# Side-chain swaps in a minibinder against a MarR family regulator

The target is a DNA-binding transcriptional regulator of the MarR family, from Pseudomonadota.

Target sequence: MTDAPTLPLDSQLCFSIYSASIAIHRVYKPMLDDLGVTYTQYIVLSTLWERDGLTISAIADRLALEPSTITPAVKRLESAGFVTRQRSTTDERQVQVYLSPKGAELHAKTGCLTETLLRRSGFTVPEMIDLNRKVQLLRDGMTTAEV

The starting binder is a helical miniprotein of 94 residues: SSLDAALAGLRRYKMAQMEKQRARFERAFARSTVSPRRKARVKLSFVVLFDNTADSLDRALARGRARGELPVAEAQEAYDDFVEVVDALIRRLQ

This is the structural model for those sequences.
Amino acid sequence: MTDAPTLPLDSQLCFSIYSASIAIHRVYKPMLDDLGVTYTQYIVLSTLWERDGLTISAIADRLALEPSTITPAVKRLESAGFVTRQRSTTDERQVQVYLSPKGAELHAKTGCLTETLLRRSGFTVPEMIDLNRKVQLLRDGMTTAEV
Amino acid sequence: SSLDAALAGLRRYKMAQMEKQRARFERAFARSTVSPRRKARVKLSFVVLFDNTADSLDRALARGRARGELPVAEAQEAYDDFVEVVDALIRRLQ
């Protein structure tokens, strides 16, 4: 058995994904700044646009993050007027997060992000959907235990 | 200006404090024997937390610049919140 060298940089999927993520976030940042949210706040809002009134732990589970990581993002969203926090009526130990009118209205303003990603990438919608599916499969494979 | 210099200094100081917490987290992460699934979730959570805290600090500094003030208390609050979550994440690695 002979040792094989690492692939050339342009063939290294790890570096390609790393650099693509940096590039996308650089493009998104000024648009998110104009909307008044960070990227982390944007993905928290995205969970609420799917289903309002989620608990902190439900938001965390949807994002595959620890609940303690979600709490400061929610606090900042509340301070900026995008959400409110209320104790659950069925379990007062749990805090539910609701979109304010400002938070609900922001959803309609986020189309520029998707449009810009498609335009800058040159991908068609079907190509982007297929790429996203493959990236999610890769992520899931890297985060599950081997059998 | 002298305010600009003070804001830059505050930023450098808080980022240095956060980097020390990153080092503390990475040591705990390296030693942890919890499941790979939990390690991955905790690590991603730390990355998200660090980025969100850095963004919060930059926003506080921008507000301070606009008001002509050095936002020491607001920056400290962001850092204190950050440390509390780092402690919680480290506990999840135990």
């Amino acid at each position: 058995m002979t040792d094989a060298p690492t692939l050339p940089l342009d063939s290294q999927l790890c570096f390609s994904i790393y650099s693509a993520s940096i590039a996308i976030h650089r493009v998104y940042k000024p648009m998110l700044d104009d909307l008044g949210v960070t990227y982390t706040q944007y993905i928290v809002l995205s969970t609420l646009w799917e289903r309002d009134g989620l608990t902190i732990s439900a938001i965390a589970d949807r994002l595959a993050l620890e609940p303690s990581t979600i709490t400061p993002a929610v606090k900042r969203l509340e301070s900026a007027g995008f959400v409110t926090r209320q104790r659950s009526t069925t379990d007062e130990r749990q805090v539910q997060v609701y979109l304010s009118p400002k938070g609900a209205e922001l959803h309609a303003k986020t189309g520029c992000l998707t449009e810009t990603l498609l335009r800058r990438s040159g991908f068609t919608v079907p190509e982007m959907i297929d790429l996203n599916r493959k990236v999610q499969l890769l992520r899931d494979g890297m985060t599950t235990a081997e059998v | 200006s002298s305010l600009d210099a003070a804001l830059a200094g505050l930023r450098r100081y808080k980022m240095a404090q956060m980097e020390k917490q990153r080092a503390r987290f990475e040591r705990a992460f390296a030693r942890s024997t919890v499941s790979p699934r939990r390690k991955a979730r905790v690590k991603l959570s730390f990355v998200v937390l660090f980025d969100n805290t850095a963004d919060s600090l930059d926003r506080a500094l921008a507000r301070g610049r606009a008001r002509g003030e050095l936002p020491v208390a607001e920056a400290q609050e962001a850092y204190d919140d950050f440390v509390e979550v780092v402690d919680a994440l480290i506990r999840r690695l135990q």

The target's site includes helical residues Lys29, Asp33, Thr40, Gln41, Asp61, Ser68, Thr69, Pro72, Ala73, Lys75 and Arg76, along with the loops Gly36 to Thr38 and Ala64 to Glu66. All structures and binding outcomes here come from computation, not from experiment. Each variant makes a swap in the incumbent, the best design so far, and is compared with it.

## 1. What does A78I do to predicted binding?

Binder Ala78, in helix 3, only grazes target Arg76.

Prediction: Affinity increases, and A78I is carried forward. Ile78 rests against Arg76, probably because its longer hydrocarbon chain bridges a gap that alanine leaves open.

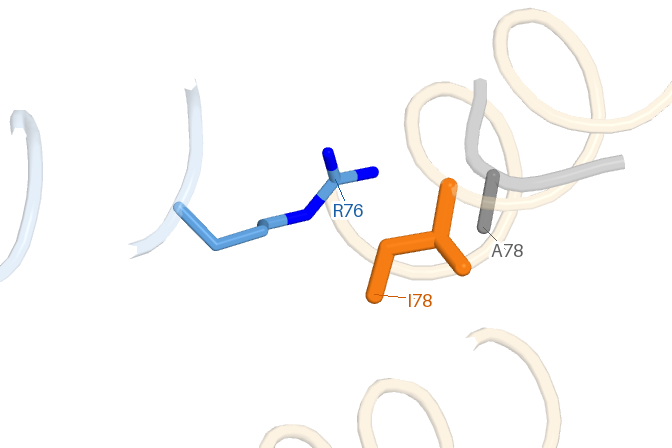
A78I beside target Arg76, with the old side chain gray, the new one orange and the target's residues blue. In every panel, a dashed line is a polar contact in that particular model; a bond that most other predictions lack is treated as absent in the text.

## 2. How does V85A compare with the incumbent?

Binder Val85, in helix 3, lies against target Ser68 and Pro72.

Prediction: The variant scores above the incumbent and replaces it. Ala85 touches only Ser68, while binder Ser45 trades its packing against target Thr69 for a backbone hydrogen bond, and binder Leu49 reaches Thr69 too. A smaller side chain may let the helices settle closer.

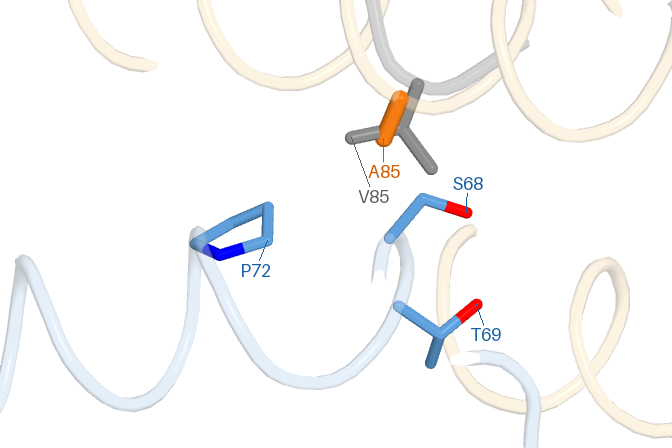
V85A with target Ser68, Thr69 and Pro72.

## 3. What follows from S2A?

Binder Ser2, in helix 1, makes no lasting contact with the target.

Prediction: Binding is essentially unchanged, and the incumbent stays. Alanine does not engage the target either.

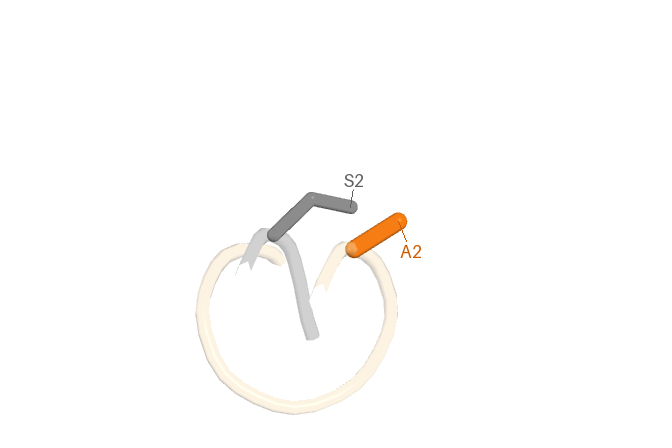
S2A, with no target residue near enough to draw.

## 4. How does V48M fare?

Binder Val48, in helix 2, sits among target Thr40, Leu65 and Thr69.

Prediction: The variant scores level with the incumbent, so valine remains. Met48 exchanges Thr69 for target Tyr39 and adds a backbone hydrogen bond to Thr40. This patch seems to accept either hydrophobic residue.

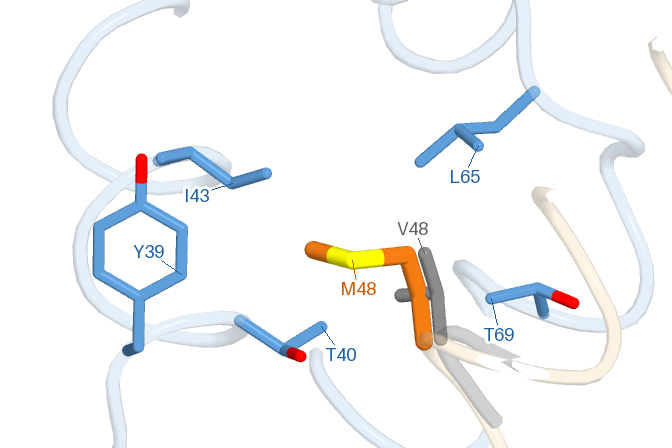
V48M with target Tyr39, Thr40, Ile43, Leu65 and Thr69.

## 5. Does R59N change predicted affinity?

Binder Arg59, in helix 2, forms a salt bridge with target Asp33, hydrogen-bonds to its backbone and touches Gly36.

Prediction: Affinity holds about steady, and the swap is not kept. Asn59 merely brushes target Asp33, Val37 and Thr38, which suggests that arginine's polar contacts bring little net benefit.

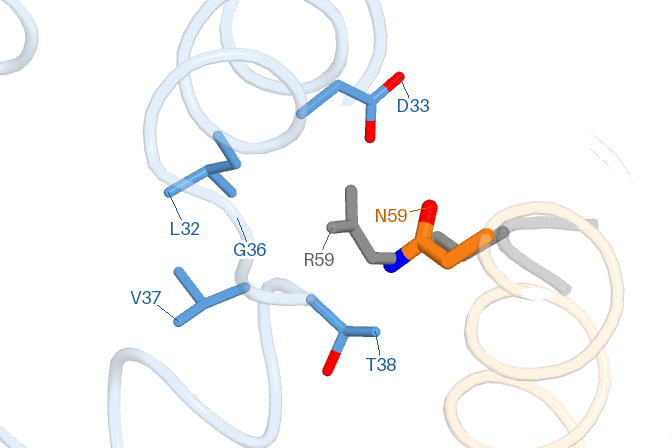
R59N with target Leu32, Asp33, Gly36, Val37 and Thr38.

## 6. What is the effect of R41W?

Binder Arg41, in helix 2, makes salt bridges with target Asp61 and Glu66, lies against Ala64 and Glu66, and hydrogen-bonds to the Leu65 backbone.

Prediction: The variant scores far below the incumbent. Trp41 covers the loop and hydrogen-bonds to Glu66, but both salt bridges disappear. A neutral ring probably cannot replace a positive charge between two acidic residues.

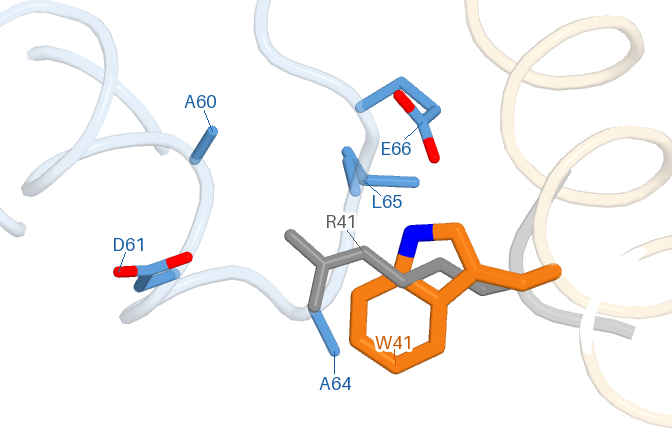
R41W with target Asp61, Ala64, Leu65 and Glu66.

## 7. Where does R59L rank?

Binder Arg59 still pairs with target Asp33 and touches Gly36.

Prediction: The swap is expected to strengthen binding and joins the incumbent. Leu59 nestles against target Asp33, Gly36 and Val37. Elsewhere, binder Ser56 gains a hydrogen bond to target Gln41, and binder Leu49 and Ala85 reach target Pro72. Since asparagine brings no gain, nonpolar packing seems to be what helps, more than removing the charge.

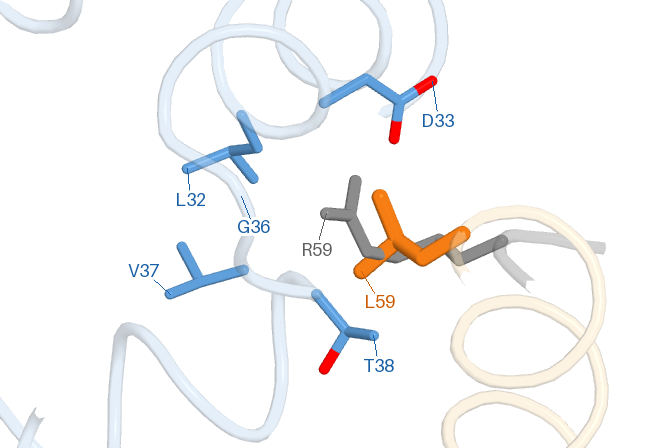
R59L with target Leu32, Asp33, Gly36, Val37 and Thr38.

## 8. What happens with E77L?

Binder Glu77, in helix 3, forms a salt bridge with target Arg76.

Prediction: Affinity hardly moves, and glutamate stays. Leu77 only skims Arg76. The lost bridge may be dispensable because binder Asp81 also pairs with that arginine.

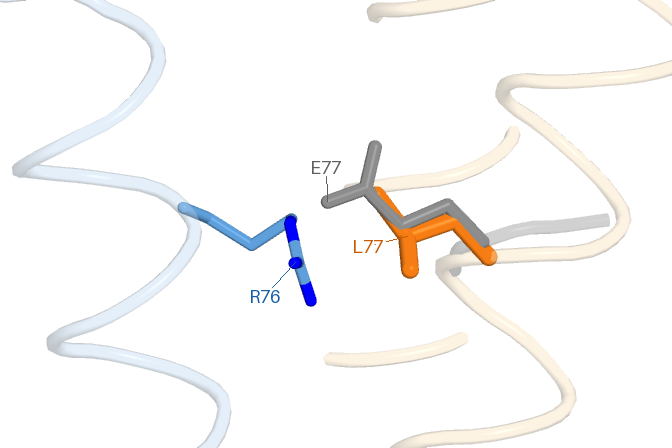
E77L beside target Arg76.

## 9. How does I78D score?

Binder Ile78, in helix 3, rests against target Arg76.

Prediction: The two designs score about alike, so isoleucine is retained. Asp78 forms a salt bridge with Arg76, while binder Leu49 loses target Pro72 and binder Ser56 loses target Gln41 and Arg76. Gains and losses may cancel.

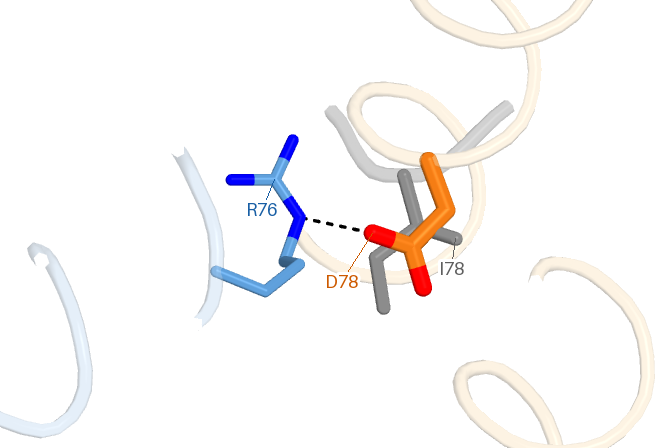
I78D beside target Arg76.

## 10. What does A85H do at the interface?

In the incumbent, binder Ala85 of helix 3 touches target Pro72.

Prediction: Affinity decreases sharply. His85 contacts target Ser68, Thr71 and Pro72, but binder Leu49 loses Pro72 and binder Ser56 loses target Gln41 and Arg76. New salt bridges to target Lys29 do not compensate. The ring likely pushes the binder out of position, consistent with alanine also outscoring valine.

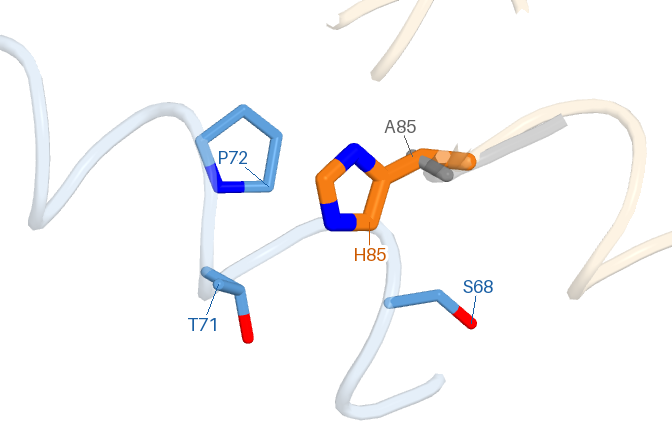
A85H with target Ser68, Thr71 and Pro72.

## 11. How does R92K compare?

Binder Arg92, in helix 3, lies along target Glu66 and forms a salt bridge with it.

Prediction: Binding stays much the same, and the incumbent stands. Lys92 touches Glu66 without a salt bridge, so that bridge appears nonessential.

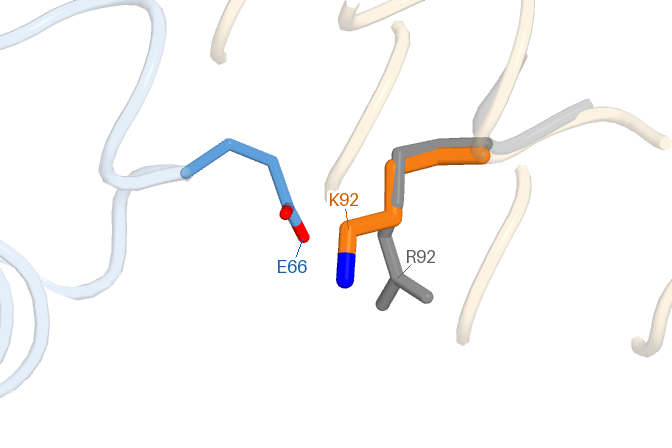
R92K beside target Glu66.

## 12. What follows from R92W?

The swap replaces the same binder arginine, with its packing and charge pairing at target Glu66.

Prediction: Tryptophan is expected to weaken binding and is set aside. Trp92 scarcely reaches Glu66, and binder Val42 loses that contact as well. The bulky ring may fit poorly beside this acidic residue.

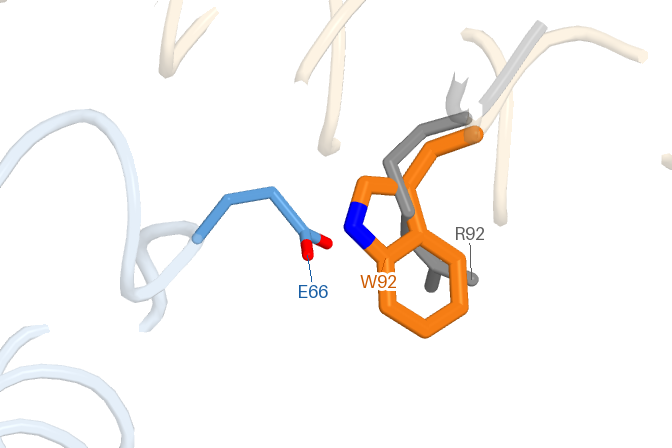
R92W beside target Glu66.

## 13. Where does S45F rank?

Binder Ser45, in helix 2, touches target Glu66 and hydrogen-bonds to its backbone, while its own backbone bonds to target Thr69.

Prediction: This variant scores far below the incumbent. Phe45 contacts target Leu65 and Glu66 but makes neither hydrogen bond, and binder Arg41 loses its links to target Asp61 and the Leu65 backbone. The ring probably crowds a tight polar spot and displaces its neighbor.

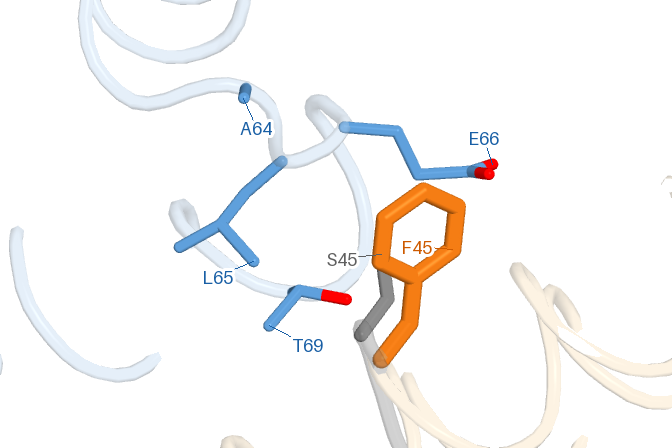
S45F with target Ala64, Leu65, Glu66 and Thr69.

## 14. Does A23R change predicted binding?

Binder Ala23, in helix 1, has no persistent target contact.

Prediction: Affinity is about the same, and alanine remains. Arg23 finds no partner on the target, consistent with helix 1 lying outside the interface.

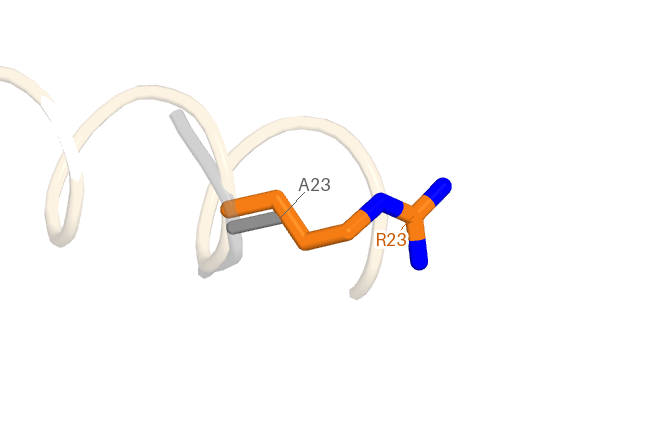
A23R, with no target residue close enough to show.

## 15. How does L49F fare?

Binder Leu49, in helix 2, fits against target Thr69 and Pro72.

Prediction: The swap is expected to weaken binding greatly. Phe49 touches both residues, but binder Ser45 and Val48 lose their contacts with Thr69, and binder Ser56 loses its bond to target Gln41. The larger, rigid side chain may prop helix 2 away from the surface.

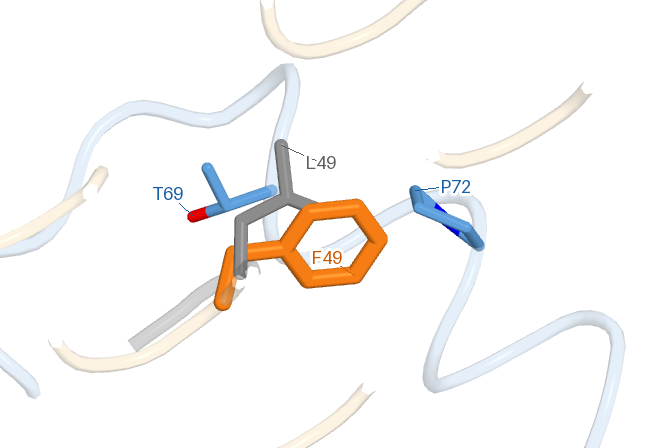
L49F with target Thr69 and Pro72.

## 16. What is the effect of R92N?

Binder Arg92 still rests on target Glu66 and pairs with its charge.

Prediction: The variant roughly ties with the incumbent and is not adopted. Asn92 hydrogen-bonds to Glu66. Taken with lysine and tryptophan, this suggests that a polar residue staying in contact is enough.

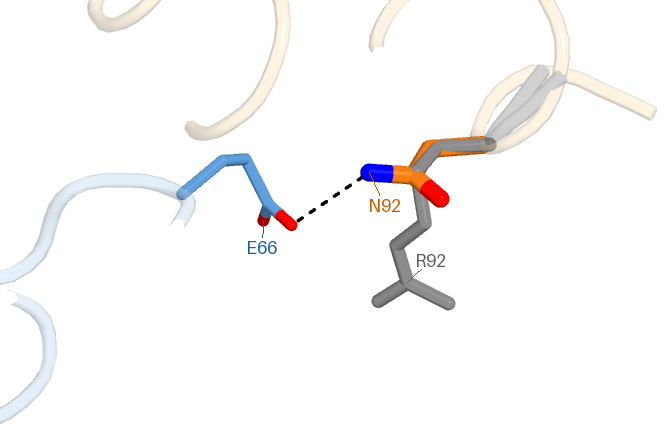
R92N beside target Glu66.

## 17. What happens with L49Q?

Binder Leu49 presents a nonpolar surface to target Thr69 and Pro72.

Prediction: Affinity decreases, and leucine stays. Gln49 keeps Thr69 but loses Pro72, and binder Ser56 loses target Gln41 and Arg76. A polar amide is probably a poor match for the proline ring, so both size and nonpolar character seem to matter here.

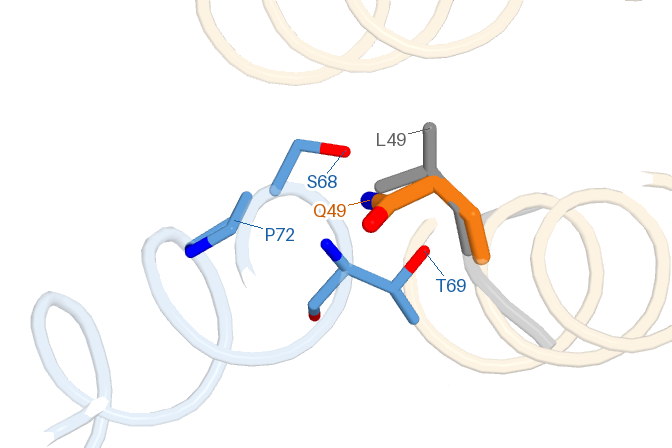
L49Q with target Ser68, Thr69 and Pro72.

## The best design and what the target favors

The best design carries A78I+V85A+R59L. It scores far above the start, and its interface is modelled with confidence.

Final sequence: SSLDAALAGLRRYKMAQMEKQRARFERAFARSTVSPRRKARVKLSFVVLFDNTADSLDLALARGRARGELPVAEAQEIYDDFVEAVDALIRRLQ

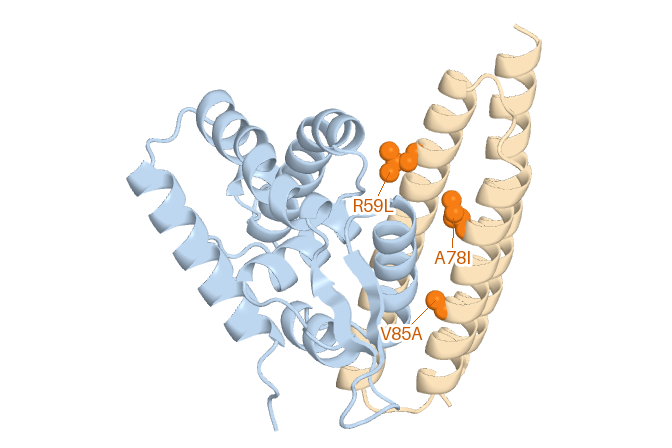
The final complex, with the target pale blue, the binder pale orange and the side chains of A78I+V85A+R59L as orange spheres.

The predictions favor an interface carried by binder helix 2 and supported by helix 3. At the target's Asp61 to Glu66 stretch, they favor a positive charge at binder position 41 and a small hydrogen-bonding residue at 45. Around target Thr69 and Pro72, leucine does best of those tried at binder position 49, and alanine at 85. Against target Asp33, Gly36 and Val37, leucine at binder position 59 is preferred to arginine or asparagine.

Other binder positions allow more choice: valine or methionine at 48, glutamate or leucine at 77, isoleucine or aspartate at 78, and arginine, lysine or asparagine at 92. Binder Asn52 and Asp81 make polar contacts in the model, but no variant tests them.

The main thing to avoid is a bulky ring at binder position 41, 45, 49, 85 or 92, where each one tried lowers predicted affinity. Glutamine at 49 is also disfavored.